Antibody Fv variants against a bacterial YCII-related domain

The target was a bacterial YCII-related domain-containing protein, possibly one domain of a longer chain. Its sequence: MYILLLTYTAPLEAVDAELEAHKVWVGEHFATGAFVLAGRRVPRSGGFILATGLAREALDRIIAADPFVTAGVAVYDVYEVAPTKAADALKGLLPAD

The binder was an antibody Fv, which started as: VH: QVQLVQSGAEVKKPGSSVKVSCKASGGNANIRPISWVRQAPGQGLEWMGWIFSRASLTNYAQKFQGRVIITADESSNTAYMELNSLKSEDTAVYYCAKRVALRVVSSGGHSVNVLGIWGQGTMVTVSS VL: DIVLTQTPLSLPVSLGDQASISCRSSQSLVDSEGNTYLHWYLQKPGQSPKLLIYKVSNRASGVPDRFSGSGSGTDFTLKISRVEAEDLGVYFCSQENRNAITTFGAGTKLELK

Co-folded model of the target and the binder:
């Protein structure tokens, strides 16, 4: 599982101009099950995504295609994590063991 | 790979204007954003400004405010830099450059935007 | 406004020498999230600038491991462990803020004695 931390690197007006394309890209990867949670950072400085079921190389290709990345308005930091506990509603995110 | 190809060298008289083009090609090439940087003969690099074309947003270095106009045509993947009221000190090579997203390969997992793709440069000579 | 000051402006070397180039910022380059967007470029004669080191210490693709970057806050250093002929040219430090506004140092010319 990966935690993706998105950071804006351009004025918010430039980020907002790419937002609709970014939402389409997010929706595509939710539809495949690669993304399982997403949100905005507070205060507004970027976002986050939880990604699962992927090798790092495949994840890197997905990230490189984000309209925010291709338009030069944001970057991702990627943290690999191994979940060990979850609330009942989120048990499906735990490794099968 | 994305490449930036600029228009050819120009010779201009003082008081005139120049418009340099920068075309992005290759892969999923785009001109969002494009920065312009100049270099006078024997001198360092001087940032002029950028355009985020989808937002119709520009930012110019204070030195060029009022003389520079940066534009883009997304349909042709081409950005333009126009410099008005030319003076002899505007004699320089003018570069366009594009941000790339690079990841940190070592521990830390961080990424950065940086001017990683540069055009070949356009020599503009201003002489009487 | 951020000013980047490079020293020396000219660095004569013999091939095989170590070389060290300094870049000093007028203010800290650490952003609110602890990131430092300090980069180094090499411009060879008759060529466009090429990215050499990004985010202080990361080598760009194809850059040999004889190049290293270090530093923090306001003081940054580019080192070449053994200068080769292909390393000759002008080195620029740069910084970029979170609104994509870029500043360059004046450059350091690495040249043969």
């Amino acid at each position: 599982m990966y935690i993706l931390l998105l950071t804006y690197t351009a004025p918010l007006e430039a980020v907002d101009a790419e937002l609709e394309a970014h939402k389409v890209w997010v929706g595509e990867h939710f539809a495949t099950g690669a993304f399982v949670l997403a949100g905005r950072r507070v205060p507004r400085s970027g976002g986050f995504i939880l990604a699962t079921g992927l090798a790092r190389e495949a994840l890197d290709r997905i990230i490189a295609a984000d309209p925010f990345v291709t338009a030069g308005v944001a970057v991702y930091d990627v943290y690999e994590v191994a979940p060990t506990k979850a609330a009942d509603a989120l048990k499906g995110l735990l490794p099968a063991d | 790979q994305v490449q930036l190809v600029q228009s050819g060298a120009e010779v201009k008289k003082p008081g005139s204007s120049v418009k340099v083009s920068c075309k992005a090609s290759g892969g999923n090439a785009n001109i969002r954003p494009i920065s312009w940087v100049r270099q006078a003969p024997g001198q360092g690099l001087e940032w002029m400004g950028w355009i985020f074309s989808r937002a119709s947003l520009t930012n110019y270095a204070q030195k060029f405010q009022g003389r520079v106009i940066i534009t883009a045509d997304e349909s042709s993947n081409t950005a333009y830099m126009e410099l008005n009221s030319l003076k002899s000190e505007d004699t320089a090579v003018y570069y366009c450059a594009k941000r790339v997203a690079l990841r940190v390969v070592s521990s830390g997992g961080h990424s950065v935007n940086v001017l990683g793709i540069w055009g070949q440069g356009t020599m503009v000579t201003v002489s009487s | 406004d951020i000013v980047l000051t490079q020293t020396p402006l000219s660095l004569p070397v013999s091939l095989g020498d170590q070389a060290s180039i300094s870049c000093r910022s007028s203010q800290s380059l650490v952003d609110s999230e602890g990131n430092t967007y300090l980069h180094w470029y090499l411009q060879k004669p008759g060529q466009s600038p090429k990215l050499l080191i990004y985010k202080v210490s990361n080598r760009a693709s194809g850059v040999p491991d004889r190049f290293s970057g270090s530093g923090s806050g306001t003081d940054f250093t580019l080192k070449i462990s053994r200068v080769e002929a292909e390393d000759l040219g002008v080195y620029f430090c740069s910084q970029e803020n979170r609104n994509a506004i870029t500043t360059f140092g004046a450059g350091t010319k690495l040249e043969l004695k």

The site took in the target's stretch from Y8 through a loop at T9 to P11 into the helix bearing E13 to A21. It also included the helical residues from R56 to A71, the G72 and V73 loop, and the strand from A74 to V78. Below, binder residues are labelled VH or VL, and unlabelled residues belong to the target. Numbering is sequential along each chain and follows no antibody scheme.

All structures and effects here came from comparing computed models, and none was measured. Each variant was built on the baseline, meaning the best design up to that point, and compared with it.

Introduced into the starting design, VH A101L + VL E33I + VL A100L was a large predicted setback for binding. VL E33 had formed a salt bridge with R41, which isoleucine cannot make. VH A101 had grazed V69 and V75, and VL A100 had grazed T9, so the leucines may have lacked room. The variant had no reliable placement on the target, and the edits' effects could not be separated.

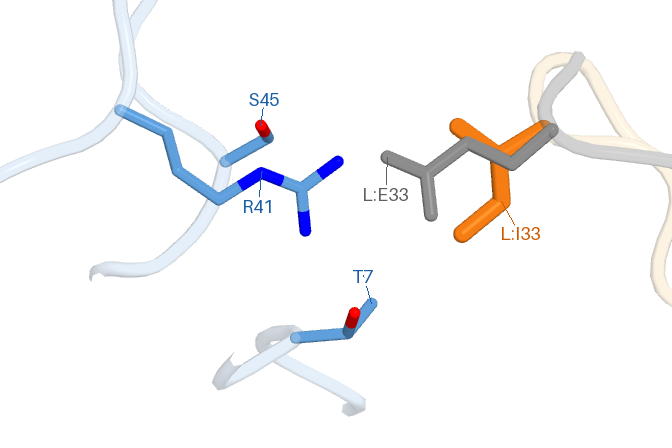
VL E33I near T7, R41 and S45, laid onto the earlier design's pose, with the old side chain gray, the new one orange and target residues blue. The close-ups each come from a single predicted structure, whose polar contacts are dashed; the description keeps to bonds found in a majority of the models.

The predicted outcome of VH R99E for engagement of the target was a large loss. This CDR-H3 arginine had hydrogen bonded to the backbone of T9 and G72, linking two target loops. Glutamate cannot donate hydrogen bonds to backbone carbonyls, and its negative charge suits them poorly, which probably explains why no dependable pose emerged.

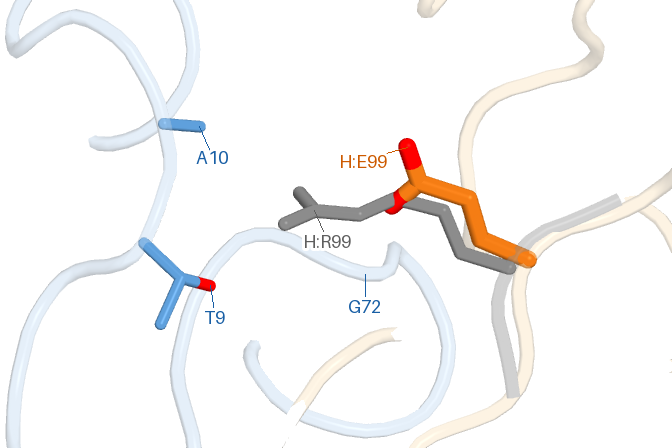
VH R99E laid onto the earlier design's pose, with T9, A10 and G72.

With VH R99S, the binder was expected to bind much worse, again without a dependable pose. Serine is uncharged but too short to span T9 and G72. Charge reversal was therefore unlikely to be the whole problem with glutamate, and arginine's reach and several donor groups seemed to matter.

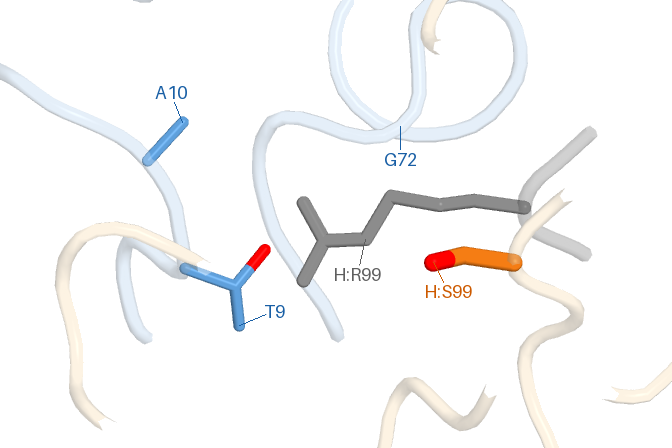
VH R99S beside T9, A10 and G72.

VH P33G + VH K98N + VH R99N was a predicted setback for binding. Where VH P33 had rested on G72, glycine only brushed A71. VH N98 lost the lysine's light touch on T70, and VH N99 merely skimmed G72. VH R32 gained a hydrogen bond to T70, but this apparently could not make up for the missing link between the loops. The starting design remained the baseline.

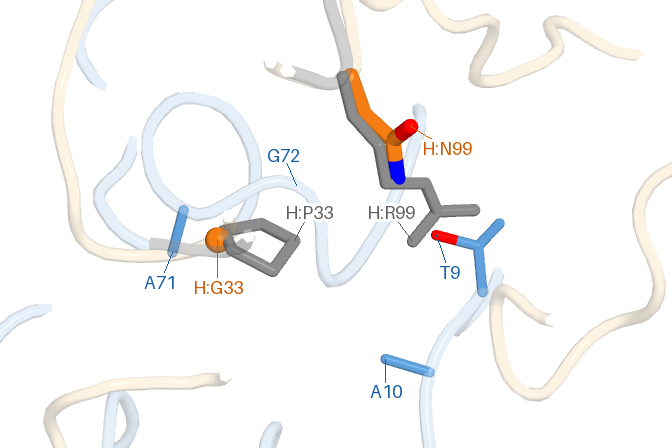
VH R99N and VH P33G with T9, A10, A71 and G72.

The computed outcome of VH P33A was an improvement, and it became the baseline. The alanine, in CDR-H1, gave up proline's packing on G72 and only brushed A71, while VH A55 lost contact with E13. However, VH R32 now packed on E18 and hydrogen bonded to T70, and VH R99 added a hydrogen bond to T9. Removing the rigid ring may have let these residues settle more favorably.

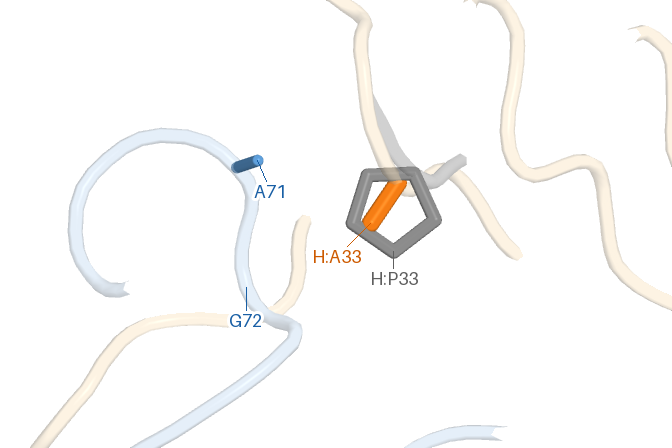
VH P33A next to A71 and G72.

With VH N30H + VH R32G + VH H110S added, the binder was predicted to bind better, and all three edits were carried forward. VH N30 had hydrogen bonded to the T70 backbone, whereas histidine both packed on and hydrogen bonded to T70 and A71. VH G32 gave up the arginine's contacts, including a salt bridge with E18, and VH S110 lost a hydrogen bond to D77. The pose shifted, bringing VH N28 onto A65, VH F52 onto P11 and the VH A33 backbone into a hydrogen bond with that of A71. A closer fit of CDR-H1 against the helix end plausibly outweighed the losses.

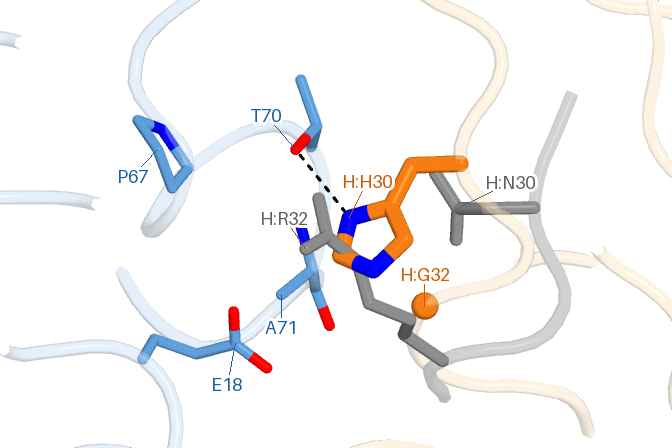
VH R32G and VH N30H with E18, P67, T70 and A71.

Introduced into this baseline, VH H30Q + VH G32T + VH R54K was a large modelled setback. Glutamine kept only a faint contact with T70, while threonine packed on A71. The VH N28 contact with A65 and the VH A33 backbone bond both disappeared. VH K54 preserved the packing on A17 and E18 and the salt bridge with E18, so the disturbed CDR-H1 was the likelier cause.

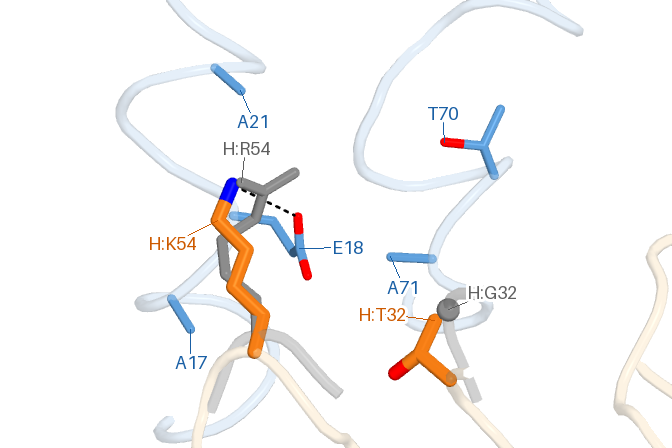
VH R54K and VH G32T with A17, E18, A21, T70 and A71.

For VH R54H + VH A55Y + VH L57V, the predicted outcome was a large loss, with no trustworthy pose. In CDR-H2, VH R54 had paired with E18, VH A55 had sat on A14, and VH L57 had covered P11 and E13. Histidine is shorter than arginine and mostly neutral, tyrosine is far bulkier than alanine, and valine has less reach than leucine. Any of these could have spoiled the fit along the helix.

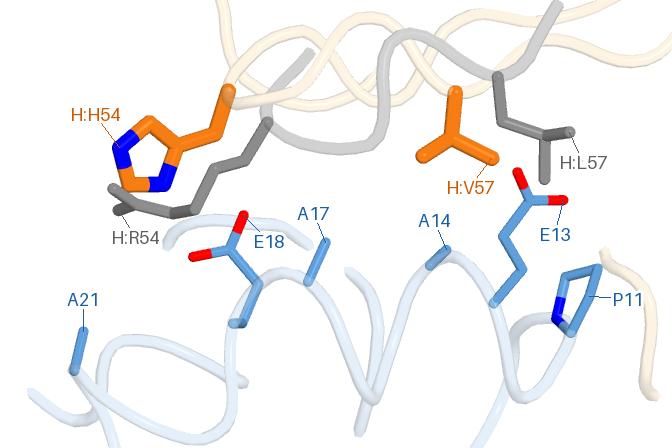
VH R54H and VH L57V facing P11, E13, A14, A17, E18 and A21.

With VH N113L, the binder was expected to bind worse. The asparagine had hydrogen bonded to T9. Leucine instead packed against T9 and the run from G72 to V75, and nearby VH S111 lost its hydrogen bonds to D77. Broader nonpolar contact was apparently a poor exchange for these polar bonds.

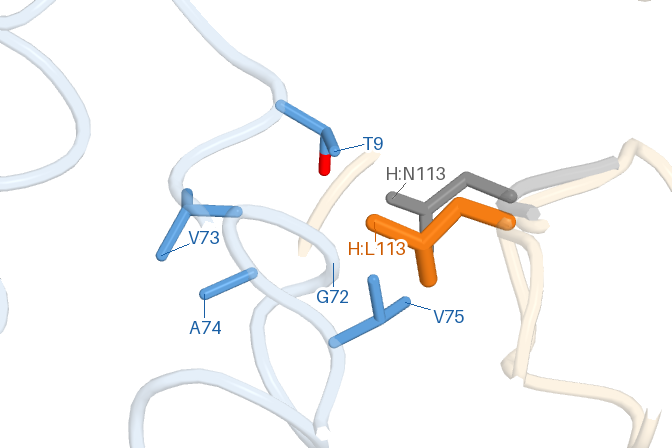
VH N113L among T9, G72, V73, A74 and V75.

VH R103K + VH G109F + VH S111L was a computed setback for binding. Lysine formed a salt bridge with D60 without the arginine's close approach to the like-charged R56. Phenylalanine, replacing a glycine that hardly met D77, packed on R56, D60 and V78 and made a backbone bond with V78. VH L111 covered V69 and V75 and bonded to Y76 through its backbone, but lost serine's bonds to D77. VH H30 and VH N28 also lost their hold on T70 and A65, so the CDR-H3 gains may have come at the expense of CDR-H1.

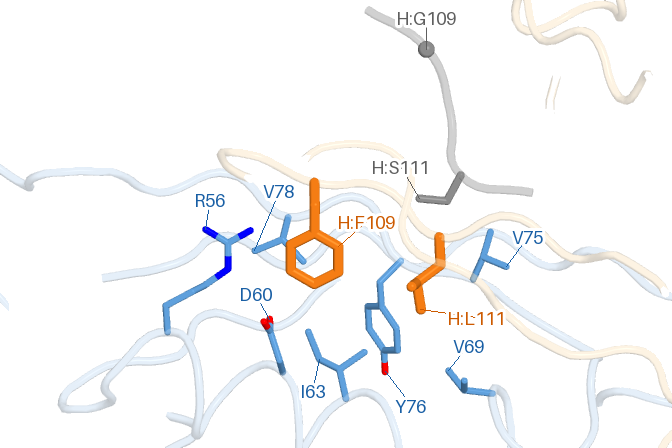
VH S111L and VH G109F with R56, D60, I63, V69, V75, Y76 and V78.

The modelled outcome of VH G32R + VH A101G + VH V112L was a large loss. The restored arginine regained its salt bridge with E18 and its hydrogen bond to T70. VH G101 lost alanine's light contacts with V69, A74 and V75, while VH L112 grazed V75 as valine had. The pose moved, and VH H30 and VH N28 lost contacts with T70, A71 and A65. Arginine may have competed with VH H30 for the helix end, though it was not tested alone.

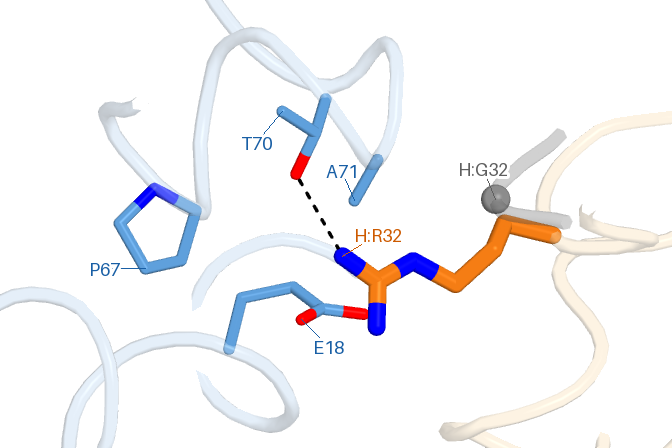
VH G32R with E18, P67, T70 and A71.

With VH G109S + VL N99W + VL T102Y, the binder was predicted to bind better, and this became the baseline. In CDR-L3, VL N99 had no lasting contact by this stage, whereas tryptophan lay across T9, A10 and P11, a largely nonpolar surface suited to a flat ring. VH R99 also gained packing on T9. VH S109 only skimmed D77, like the glycine, and VL position 102 stayed clear of the target. Tryptophan was the most visible change, but its contribution was not isolated.

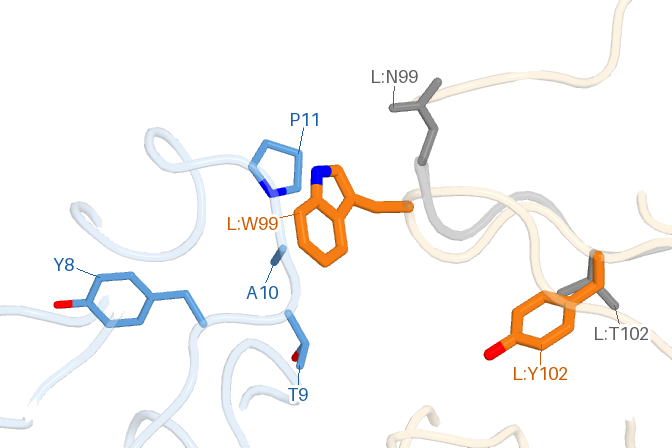
VL N99W and VL T102Y with Y8, T9, A10 and P11.

Introduced next, VH G32E + VH R99G + VH R103L was a large predicted setback and left no reliable pose. It removed the VH R99 bonds to T9 and G72 and the VH R103 salt bridge with D60, and put an acid where glycine had brushed T70 and A71. Given the single edits at VH R99, losing that arginine could have been enough.

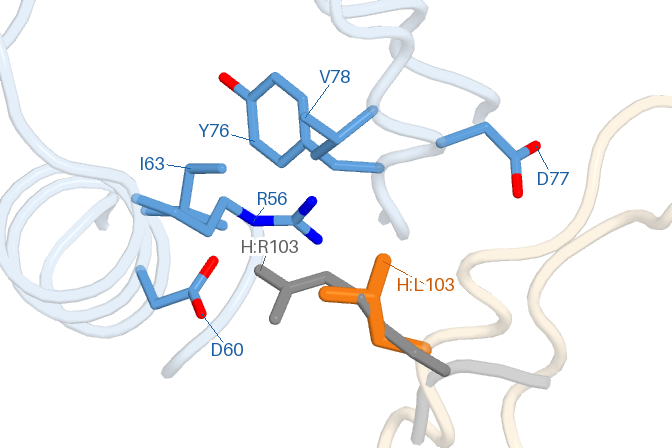
VH R103L with R56, D60, I63, Y76, D77 and V78.

The expected outcome of VH G32S + VH R99G + VH S111F was also a large loss, with the placement uncertain. The VH R99 side chain was again missing. Phenylalanine also lacked the hydroxyl that VH S111 had offered to Y76 and D77, and the effect of serine at VH position 32 could not be distinguished.

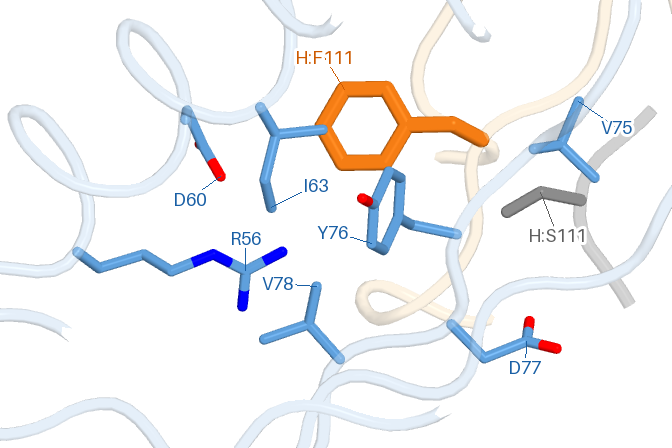
VH S111F with R56, D60, I63, V75, Y76, D77 and V78.

With VH S56G + VH S109G + VL W99N, the binder was predicted to bind about equally well, and the baseline was kept. VH position 56 stayed off the target and VH position 109 still skimmed D77. The tryptophan's packing on T9 to P11 vanished, as did the VH L57 contact with E13. The contacts did not explain the lack of a penalty, and the result cast doubt on crediting tryptophan for the earlier gain.

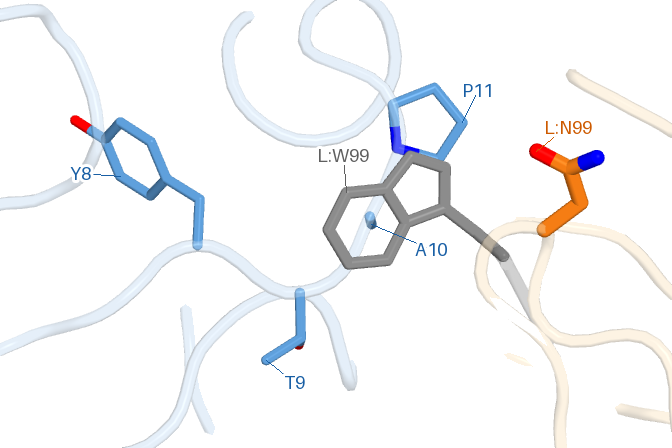
VL W99N beside Y8, T9, A10 and P11.

VH L57E + VH S111K + VL W99S was a large computed setback for binding. Glutamate lost leucine's packing on P11 and sat against the like-charged E13. Lysine kept contact with V75 and Y76 but lost serine's bonds to D77, and formed no salt bridge there. VL S99 left the T9 to P11 loop, but a similar loss had just been tolerated, making the VH edits the stronger suspects.

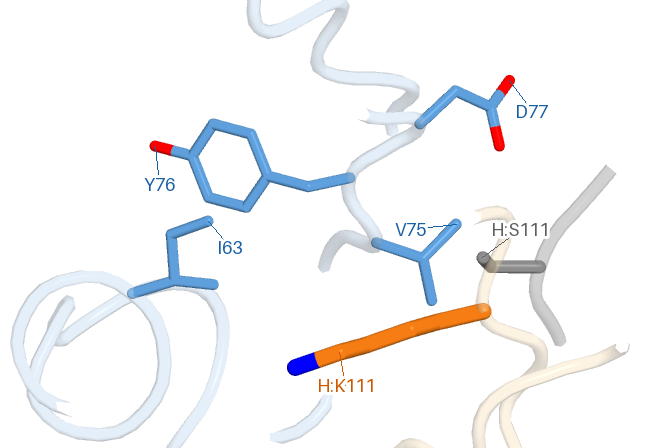
VH S111K with I63, V75, Y76 and D77.

The predicted outcome of VH S110H was essentially no change, and it was not adopted. Where serine had hardly reached D77, histidine packed on it and hydrogen bonded to it, and VH H30 gained bonds to the T70 and A71 backbone. Such exposed bonds may only replace bonds to water. This reversal suggested that the earlier gain from VH N30H + VH R32G + VH H110S lay mainly in CDR-H1.

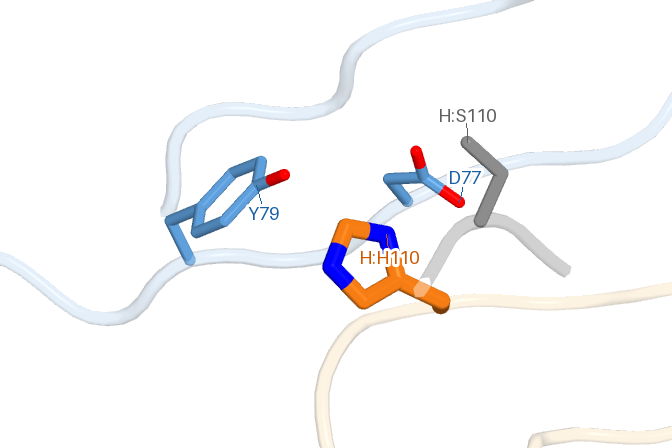
VH S110H near D77 and Y79.

With VH A33T + VH F52Y + VH L57I, the binder was expected to bind much worse. Threonine kept the backbone bond with A71 and added another hydrogen bond there. Tyrosine covered A10, P11, A14 and V73 as phenylalanine had, while isoleucine kept E13 but traded P11 for A14. CDR-H3 gained contacts with R56, V78 and Y79, but VH H30 lost packing on T70 and VH S111 lost a bond to D77. A hydroxyl in a nonpolar patch or crowding by branched side chains may have contributed, though the contacts did not clearly account for so large a drop.

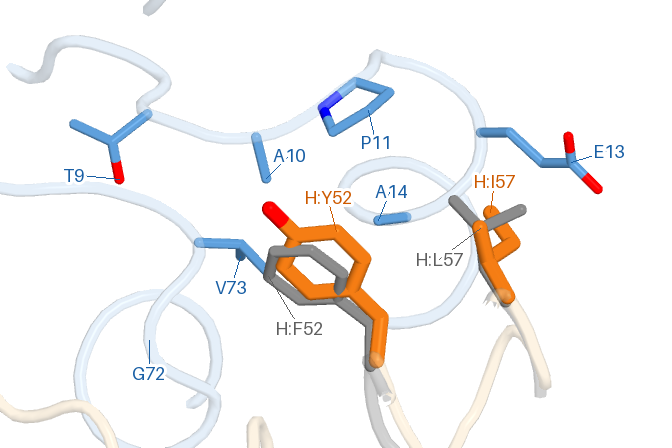
VH F52Y and VH L57I with T9, A10, P11, E13, A14, G72 and V73.

The best design overall carried VH N30H + VH R32G + VH P33A + VH G109S + VH H110S + VL N99W + VL T102Y. It had a confidently modelled interface and was predicted to bind far better than the start. Its sequence: VH: QVQLVQSGAEVKKPGSSVKVSCKASGGNAHIGAISWVRQAPGQGLEWMGWIFSRASLTNYAQKFQGRVIITADESSNTAYMELNSLKSEDTAVYYCAKRVALRVVSSGSSSVNVLGIWGQGTMVTVSS VL: DIVLTQTPLSLPVSLGDQASISCRSSQSLVDSEGNTYLHWYLQKPGQSPKLLIYKVSNRASGVPDRFSGSGSGTDFTLKISRVEAEDLGVYFCSQENRWAIYTFGAGTKLELK

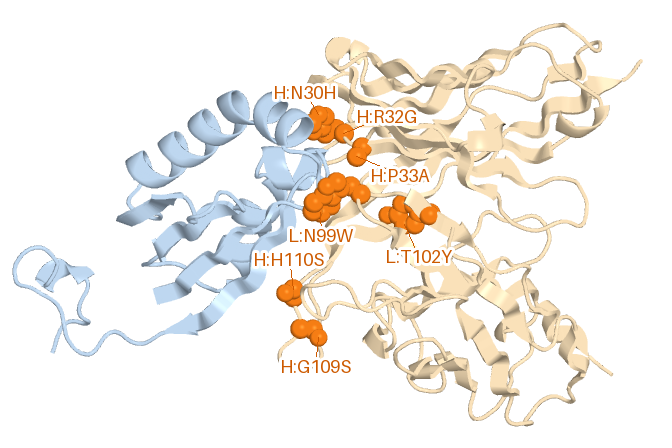
The whole final complex, with the target pale blue, the binder pale orange and side chains that differ from the start as orange spheres.

The predictions favored a binder that held the target's two loops with polar groups: arginine at VH 99 for the T9 and G72 backbone, and asparagine at VH 113 for T9. They also favored a compact CDR-H1 against T70 and A71, with alanine at VH 33 and the pairing of histidine at VH 30 with glycine at VH 32.

On the weaker evidence of combined edits, they favored phenylalanine at VH 52 and leucine at VH 57 over the nonpolar patch around P11, a positive side chain at VH 54 for E18, and serine at VH 111 for Y76 and D77. VH 110 tolerated serine or histidine, and tryptophan at VL 99 appeared optional. The changes to avoid were replacing VH R99, crowding CDR-H1, placing an acid beside E13, and trading the hydrogen bonds of CDR-H3 for hydrophobic bulk.